A nanobody at the surface of holo-[acyl-carrier-protein] synthase: a case study

The target is holo-[acyl-carrier-protein] synthase from Entomoplasmatales, an enzyme that attaches the phosphopantetheine arm to acyl carrier protein. The binder is a nanobody, a single antibody domain that recognizes its target mainly through three loops, CDR1, CDR2 and CDR3. Every structure and every outcome described here is computed; nothing has been measured.

Target sequence: MNPRVGIDILEISRLDLKPVFLERILTLHELEEYQKFEDLGRKKEFCAGRWAAKEAIYKVLDEKERLPFSQLEIGYRNDRPIILTSPFESIAISISHEKHYSVAIALRWQ

Starting binder sequence: QVQLVESGGALVQPGGSLRLSCAASGFTVSDYTMRWYRQAPGKEREWVAGMMSEDGSTSYEDSVKGRFTISRDDARNTVYLQMNSLKPEDTAVYYCNVFSDDNYWGQGTQVTVSS

A model of the two together, with the target as the first chain:
């Protein structure tokens, strides 16, 4: 039995923070968190991290399990990102940022 | 011109129900993410519920989950908030919002839950 691993990296400059883009990537809860940031750089970082994480999650899901990104909710517990969307809570994720990039990994045991 | 007009706010006893309406003009509600917010006296405006554009998926703030339901009538270009099992903590002015580049808001409708 092998674990499934997904990784994704995003260049933050690729982000266009228009409403159409945001609602394709963020859940409604995540959109509300996003809107509380005042700084554009933090807004881009938040959205890039979520996008990278959801791309990584897709790589460990079967095609029939894939939900739109706007339905895959990521939250935090003890300063660690977690998937809040059932039944994917056991998929482990991590998100890291640098000046120009966000990277995320997803790990799933089956 | 984009307009949002909320209605249906009232005084109601705890445990009661209300349905708020948000009549929209100047755009088609099904093309945009529509949201409900509320603002209690002395508090910041907080998100309550939302409905994503074409797929109609809904989401709720934790304190209203299971009690409130957002819905849409495309023929009337109107968004609703069905509020059940109302509590004094739900007392607020309720606002409708369309998520767009300009982010339009309605004037609000007062909901008061008191015995």
């Amino acid at each position: 039995m092998n674990p499934r691993v997904g990784i994704d990296i995003l260049e933050i400059s690729r982000l266009d923070l228009k409403p159409v883009f945001l609602e394709r990537i963020l859940t409604l809860h995540e959109l509300e968190e996003y809107q509380k940031f005042e700084d554009l750089g933090r807004k881009k970082e938040f959205c890039a991290g979520r996008w990278a994480a959801k791309e990584a999650i897709y790589k460990v899901l079967d095609e029939k399990e894939r939900l739109p990104f706007s339905q895959l909710e990521i939250g935090y517990r003890n300063d660690r990102p977690i998937i809040l969307t059932s039944p994917f809570e056991s998929i482990a994720i991590s998100i890291s940022h640098e000046k120009h990039y966000s990277v995320a990994i997803a790990l799933r045991w089956q | 011109q984009v307009q949002l007009v909320e209605s249906g706010g009232a005084l109601v006893q705890p445990g009661g129900s209300l349905r708020l309406s948000c009549a929209a003009s100047g755009f088609t509600v099904s093309d945009y993410t529509m949201r409900w917010y509320r603002q209690a006296p002395g508090k910041e405006r907080e998100w309550v519920a939302g409905m994503m554009s074409e797929d109609g998926s809904t989401s709720y703030e934790d304190s209203v989950k299971g009690r409130f339901t957002i819905s849409r009538d495309d023929a009337r270009n109107t968004v609703y908030l069905q509020m059940n099992s109302l509590k004094p903590e739900d007392t607020a002015v309720y606002y409708c919002n369309v998520f767009s580049d300009d982010n339009y808001w309605g004037q609000g409708t007062q909901v008061t839950v008191s015995s």

Residues are numbered sequentially along each chain as shown, so the binder's numbers do not follow an antibody numbering scheme.

The site on the target combines helical and loop surface. Its helices offer nonpolar side chains (Pro19, Leu22, Leu28, Leu31) beside acidic ones (Glu23, Glu32), with Arg24, His29 and Gln35 close by. Its loops add Lys18, Leu26, Thr27, Pro68, Ser70 and Gln71.

In the starting model, the binder's CDR1 supplies Thr33, hydrogen-bonded to target Glu23, and Arg35, which forms a salt bridge with target Glu32 and a hydrogen bond to target Gln35. Framework residues Tyr37 and Trp47 also meet Glu32. In CDR2, Met52 lies against target Glu23 and Leu28, Ser53 hydrogen-bonds to Glu23, and Ser59 reaches Leu28 and His29. In CDR3, Phe99 sits among target Pro19, Leu22 and Leu31, and Asp101 rests against Pro19. Each step below makes one or two changes to the baseline, the best design so far.

Step 1. The change is Glu54Ser, in CDR2. It likely makes the nanobody a tighter binder than the baseline. Glu54 has no lasting contact with the target, and Ser54 makes only a faint one, with target Ser70. The contacts therefore explain little; one possible reason is that a negative charge is removed near a site containing acidic Glu23. Ser54 is carried forward into the new baseline.

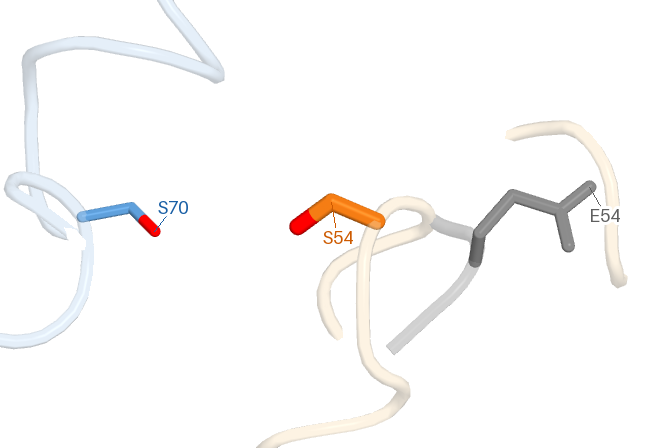
Close-up of Glu54Ser, with the old side chain in gray, the new one in orange and target Ser70 in blue. Throughout, dashed lines are the polar contacts of just the one model drawn; a bond that most other predictions lack is treated as absent in the text.

Step 2. The change is Asp101Ser, in CDR3. With it, the binder is predicted to show a loss in affinity relative to the baseline. Asp101 rests against target Pro19, whereas Ser101 cannot be placed with confidence. Serine is shorter and uncharged, so it may be unable to keep up the contact that aspartate makes here. The baseline keeps Asp101.

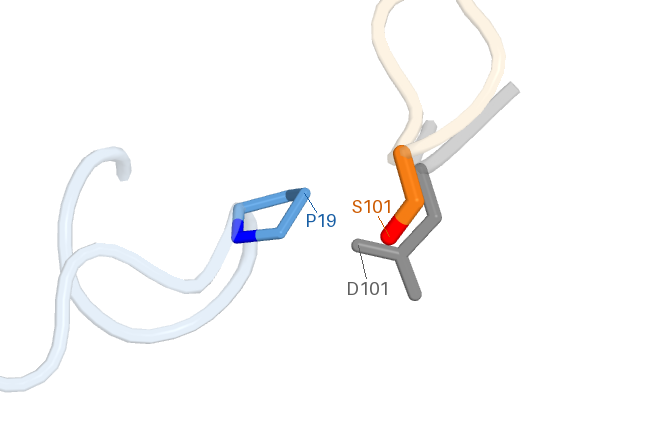
Close-up of Asp101Ser beside target Pro19.

Step 3. Two changes are made together: Met51Arg in CDR2 and Asp101Glu in CDR3. Basically, the pair is predicted to push binding strongly upward. Arg51 touches target Leu28 as lightly as Met51 did, and Glu101 stays against target Pro19. The new contacts appear elsewhere: binder Met52 now also meets target Thr27, and Ser54 lies against target Glu23 while its side chain hydrogen-bonds to that residue's backbone. Glu101 keeps the acidic character of Asp101 on a longer side chain, which may suit this edge of the site, but the pair does not show which change matters more. Both are carried forward.

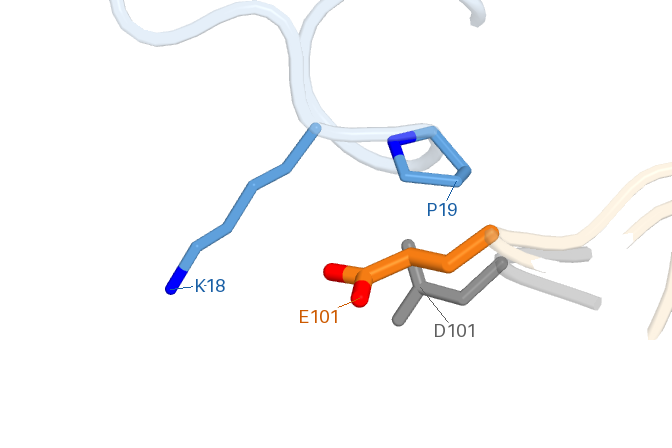
Close-up of Asp101Glu, with target Lys18 and Pro19.

Step 4. Two neighbors in CDR2 change, Met52Ile and Ser53Ile. For this variant, the predicted target affinity is far lower than the baseline's. Met52 had rested against target Glu23, Thr27 and Leu28, and Ser53 had hydrogen-bonded to Glu23. Neither isoleucine can be placed reliably. The branched, nonpolar side chain may fit poorly at one or both positions, but the pair alone cannot say which. The baseline stands.

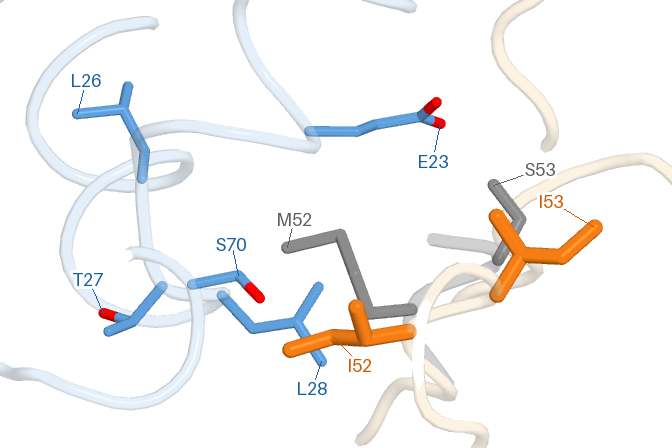
Close-up of Met52Ile and Ser53Ile laid onto the baseline's pose, with target Glu23, Leu26, Thr27, Leu28 and Ser70.

Step 5. Here Ser53Ile is made by itself. Computationally, the binder carrying it binds unfavorably compared with the baseline. Ser53 hydrogen-bonds to target Glu23; Ile53 only grazes that residue. The hydrogen bond from the backbone of binder Tyr60 to target His29 also disappears. A likely reason is that a nonpolar side chain cannot replace the lost hydrogen bond to an acidic residue. The predicted loss is smaller than in the previous step, which suggests that Met52Ile carries a cost of its own. Ser53 is kept.

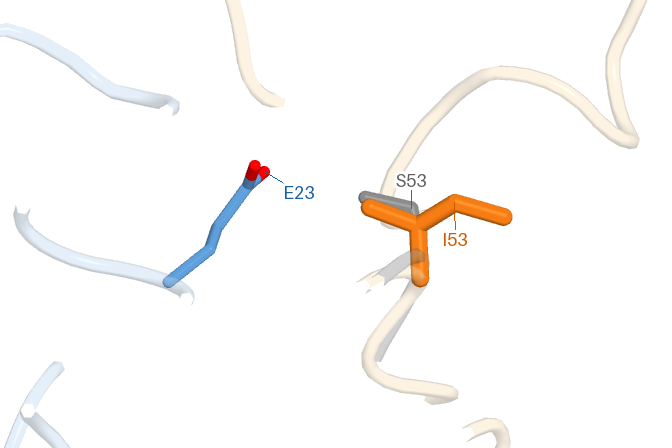
Close-up of Ser53Ile beside target Glu23.

Step 6. The changes are Met52Glu in CDR2 and Phe99Leu in CDR3. Together they likely make the nanobody a much looser binder than the baseline. Met52 had lain against target Glu23, Thr27 and Leu28, and Phe99 against Pro19, Leu22, Glu23 and Leu31. Neither replacement has a dependable position in the model. Placing glutamate near target Glu23 could bring like charges together, while leucine is smaller than phenylalanine and lacks its ring; the two effects cannot be separated here. The baseline is unchanged.

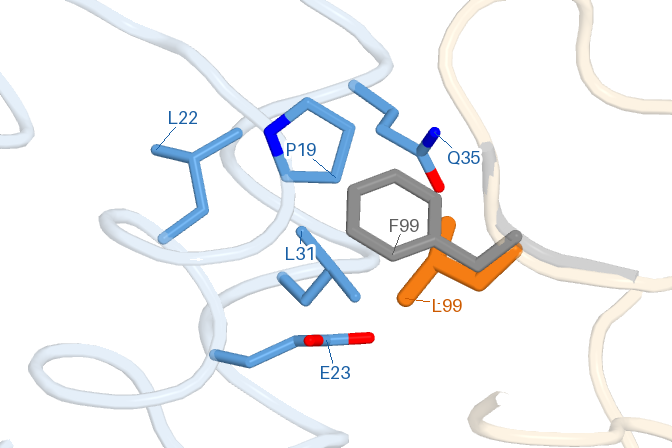
Close-up of Phe99Leu laid onto the baseline's pose, with target Pro19, Leu22, Glu23, Leu31 and Gln35.

Step 7. Two CDR2 positions change: Arg51Met, which restores the starting residue, and Gly56Arg. After these changes, the binder is expected to show a loss in affinity relative to the baseline. Met51 touches target Leu28 as faintly as Arg51 did, and position 56 has no lasting contact either way. The differences lie nearby: binder Arg35 no longer rests against Leu28, Met52 leaves target Thr27, and Ser54 loses its hydrogen bond to the backbone of Glu23. The contacts do not reveal which change disturbs these neighbors. Arg51 and Gly56 remain.

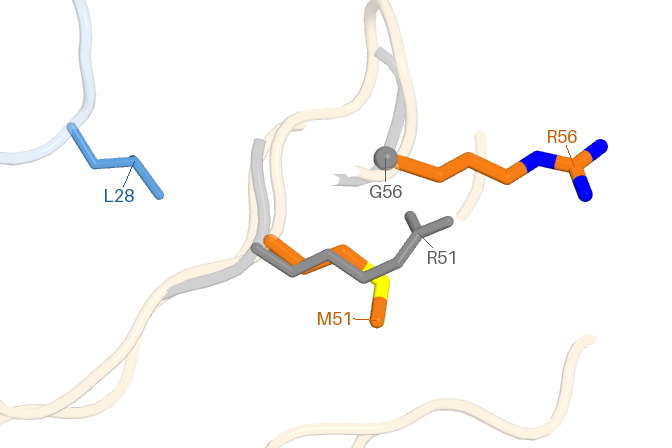
Close-up of Arg51Met and Gly56Arg, with target Leu28.

Step 8. The change is Asn103His, in CDR3. Basically, it is predicted to push binding sharply downward. Asn103 makes only slight contact with target Gln35, and His103 cannot be placed with confidence. So small a contact does not account for so large a predicted loss; the bulkier ring may fit poorly at this position. Asn103 stays.

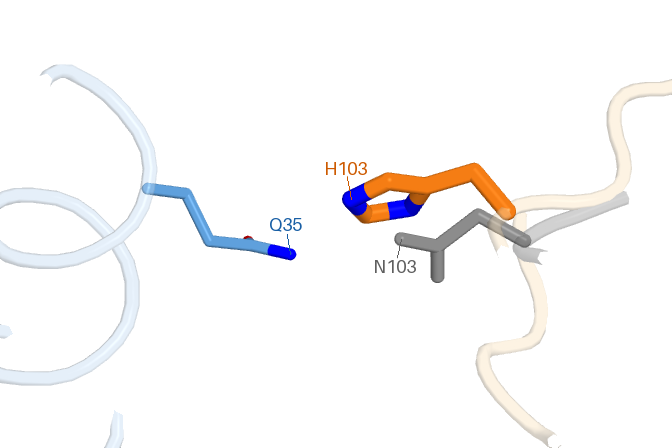
Close-up of Asn103His laid onto the baseline's pose, with target Gln35.

Step 9. The changes are Arg51Lys and Ser53Leu, both in CDR2. Target affinity, set against the baseline, is predicted to be far lower. Lys51 keeps the positive charge and the same light touch on target Leu28. Leu53, however, loses the hydrogen bond that Ser53 made to target Glu23 and merely brushes that residue, while binder Arg35 no longer rests against Leu28. As with isoleucine, a nonpolar side chain cannot replace the hydrogen bond, which may explain part of the loss; the share due to Lys51 is unknown. Neither change is kept.

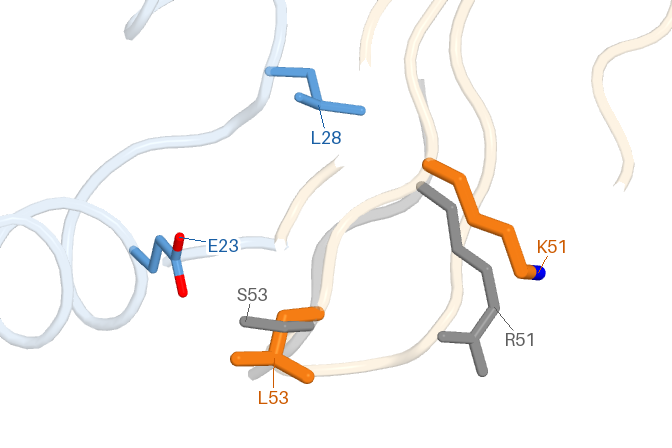
Close-up of Ser53Leu and Arg51Lys, with target Glu23 and Leu28.

Step 10. The changes are Asp55Leu in CDR2 and Asn103Asp in CDR3. Computationally, this binder compares unfavorably with the baseline. Asp55 hydrogen-bonds to target Ser70 and Gln71 and lies against Gln71; Leu55 rests against Pro68 instead. Asp103 touches target Gln35 as lightly as Asn103 did. Ser59 gains a hydrogen bond to target His29, but Met52 and Ser54 lose contacts with Thr27 and the backbone of Glu23, and Arg35 leaves Leu28. Leucine's side chain cannot form the hydrogen bonds aspartate makes to this polar loop, a probable contribution to the loss, though Asn103Asp may add to it. The baseline is retained.

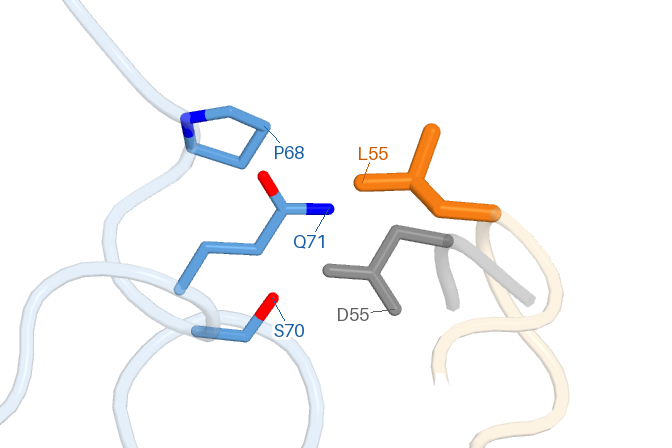
Close-up of Asp55Leu, with target Pro68, Ser70 and Gln71.

Step 11. The change is Ser53Met, in CDR2. It likely makes the nanobody a looser binder than the baseline. The hydrogen bond from Ser53 to target Glu23 is gone, and Met53 makes only marginal contact with the same residue. Methionine is longer and more flexible than isoleucine, but it is also largely nonpolar, so the same inference applies: it is a poor substitute for serine's hydroxyl beside an acidic residue. Ser53 is kept again.

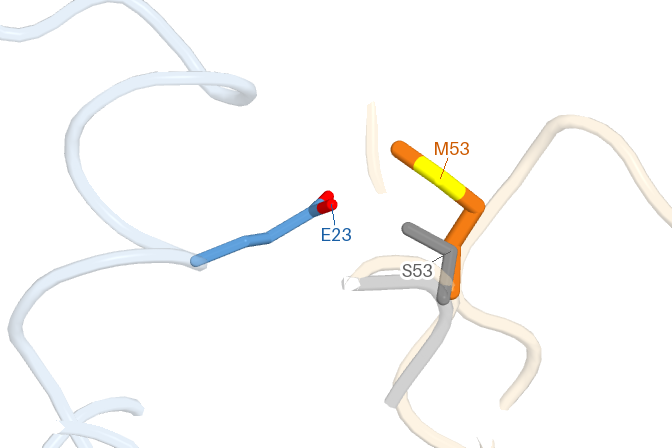
Close-up of Ser53Met beside target Glu23.

Step 12. The change is Phe99Met, in CDR3. After it, the binder is predicted to show a large loss in affinity relative to the baseline. Phe99 lies against target Pro19, Leu22, Glu23 and Leu31; Met99 keeps all of these except Leu22. In CDR2, Met52 also loses Thr27, and Ser54 loses its contacts with Glu23. Methionine is nonpolar but not aromatic, so the broad ring itself may be what this largely nonpolar pocket favors. Phe99 stays.

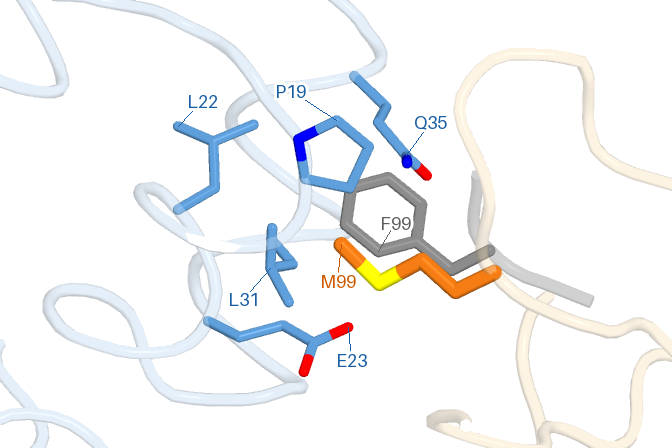
Close-up of Phe99Met, with target Pro19, Leu22, Glu23, Leu31 and Gln35.

Step 13. The changes are Arg51Asp in CDR2 and Glu101Val in CDR3. Basically, the pair is predicted to push binding far downward. Arg51 had touched target Leu28 lightly and Glu101 had rested against Pro19; neither replacement is placed reliably. One change reverses a charge and the other removes one. Either could be harmful, and the pair does not separate them. The baseline keeps Arg51 and Glu101.

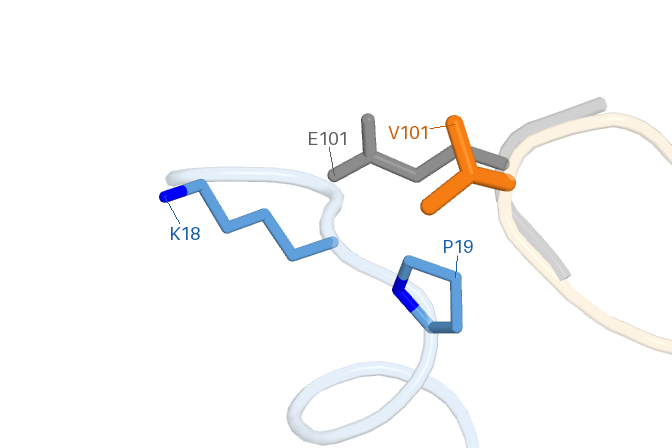
Close-up of Glu101Val laid onto the baseline's pose, with target Lys18 and Pro19.

Step 14. Two CDR2 changes are combined, Gly50Leu and Ser59Asn. The predicted target affinity is far lower than the baseline's. Gly50 makes slight contact with target Leu28, and Ser59 lies against the same residue. Neither new side chain has a trustworthy position. Leucine is much bulkier than glycine and may crowd the interface, but the part played by Asn59 remains open. Both original residues stay.

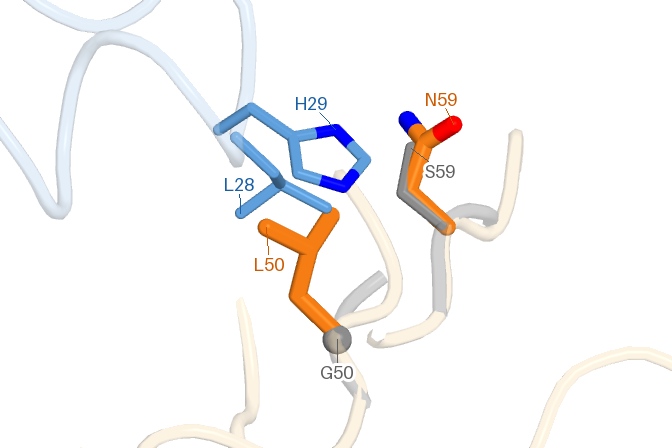
Close-up of Ser59Asn and Gly50Leu laid onto the baseline's pose, with target Leu28 and His29.

Step 15. The change is Ser100Met, in CDR3. Computationally, the binder carrying it binds far less favorably than the baseline. Ser100 makes slight contact with target Pro19, and the model gives Met100 no settled position. The lost contact is too small to explain the result; the larger side chain may simply not fit between Phe99 and Glu101. Ser100 remains.

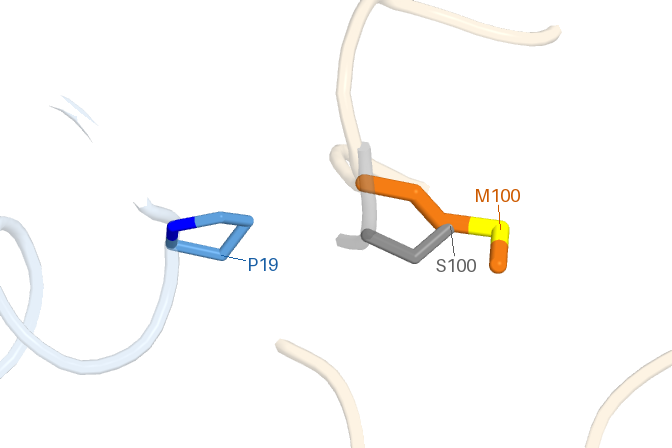
Close-up of Ser100Met beside target Pro19.

Step 16. The change is Thr33Val, in CDR1. It likely makes the nanobody a looser binder than the baseline. Thr33 hydrogen-bonds to target Glu23; Val33 only rests against it. Trp47 gains a hydrogen bond to target Glu32 and Ser59 one to His29, yet Arg35, Met52 and Ser54 each lose a contact. Valine is close to threonine in size but has no hydroxyl, so the missing hydrogen bond is a plausible cause. Thr33 is retained.

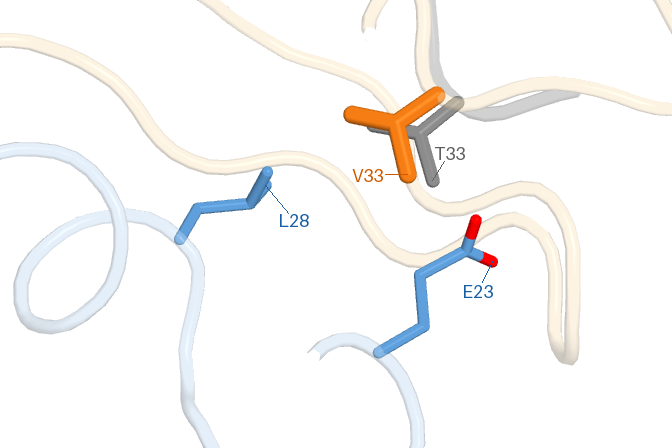
Close-up of Thr33Val, with target Glu23 and Leu28.

Step 17. Two CDR2 changes are made together, Ser53Ile and Ser59Gln. After them, the binder is predicted to show a gain in affinity over the baseline. Ile53 again gives up the hydrogen bond to target Glu23. Gln59 still lies against target Leu28, and its side chain now hydrogen-bonds to the backbone of Leu28 and to Ser70. Met52 also reaches Ser70, and Asp55 reaches Pro68, while Arg35 loses Leu28 and the backbone of Tyr60 loses its hydrogen bond to His29. Since Ser53Ile alone was unfavorable, the longer, polar Gln59 probably compensates for it, although Ser59Gln has not been tried alone. Both changes enter the new baseline.

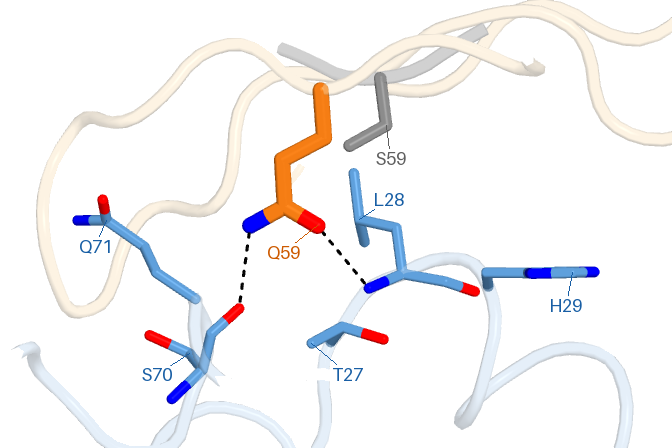
Close-up of Ser59Gln, with target Thr27, Leu28, His29, Ser70 and Gln71.

Step 18. The changes are Ser54Gln and Ser57Arg, both in CDR2. Basically, they are predicted to push binding strongly downward. Ser54 had rested against target Glu23 and hydrogen-bonded to its backbone; Gln54 lies against Arg24 instead. Arg57 stays against target Gln71, as Ser57 did. The backbone of Tyr60 regains its hydrogen bond to His29, but Met52 loses Thr27 and Ser70, and Asp55 loses Pro68. The larger Gln54 may displace its neighbors, though a contribution from Arg57 cannot be excluded. Neither change is carried forward.

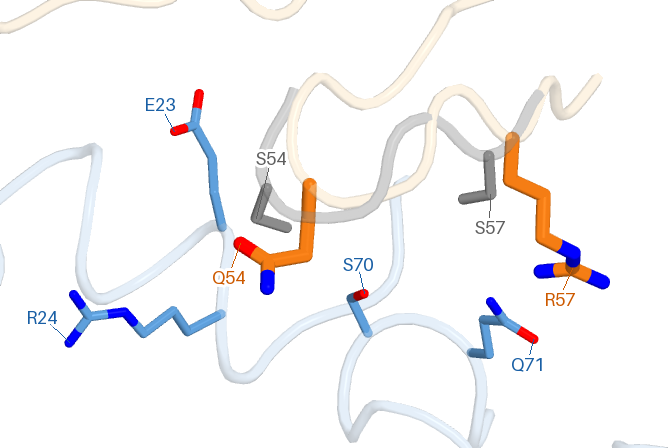
Close-up of Ser54Gln and Ser57Arg, with target Glu23, Arg24, Ser70 and Gln71.

The best design overall is therefore the baseline set at Step 17. It carries Met51Arg, Ser53Ile, Glu54Ser, Ser59Gln and Asp101Glu, and it is predicted to bind far better than the starting design.

Final binder sequence: QVQLVESGGALVQPGGSLRLSCAASGFTVSDYTMRWYRQAPGKEREWVAGRMISDGSTQYEDSVKGRFTISRDDARNTVYLQMNSLKPEDTAVYYCNVFSEDNYWGQGTQVTVSS

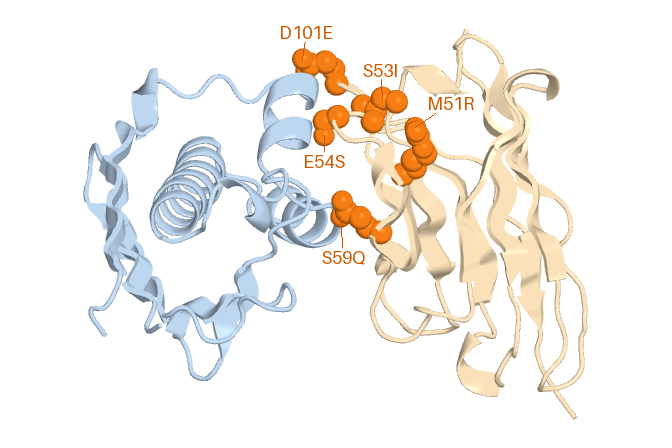
The whole final complex, with the target in pale blue, the binder in pale orange and the side chains that differ from the start as orange spheres.

What this target wants from a binder

The predictions favor an aromatic side chain at binder position 99, where phenylalanine fills the nonpolar surface formed by target Pro19, Leu22 and Leu31; methionine alone is costly there. Beside it, position 101 appears to want an acidic residue against Pro19. Serine is unfavorable, and glutamate belongs to a strongly favorable pair. Position 100 seems to need a small side chain, and position 103 does poorly with histidine.

Around target Glu23, the predictions favor small hydroxyl side chains: threonine at position 33 and serine at 54. Position 53 depends on its surroundings. Isoleucine and methionine are unfavorable there when Ser59 is present, but isoleucine is accepted alongside Gln59. Methionine suits position 52, and isoleucine there appears to add a cost.

Toward the target's loop, glutamine at 59 and aspartate at 55 provide polar contacts with Ser70, and aspartate also engages Gln71. The evidence for both comes from paired changes, as does that for arginine at 51 and glycine at 50. Arg35, Tyr37 and Trp47 hold target Glu32 in the models but were never varied, so their importance is inferred from contacts alone.

What to avoid, on these predictions, is trading a hydrogen-bonding side chain for a nonpolar one without a new polar contact nearby, replacing the aromatic ring at 99, or adding bulk at position 100.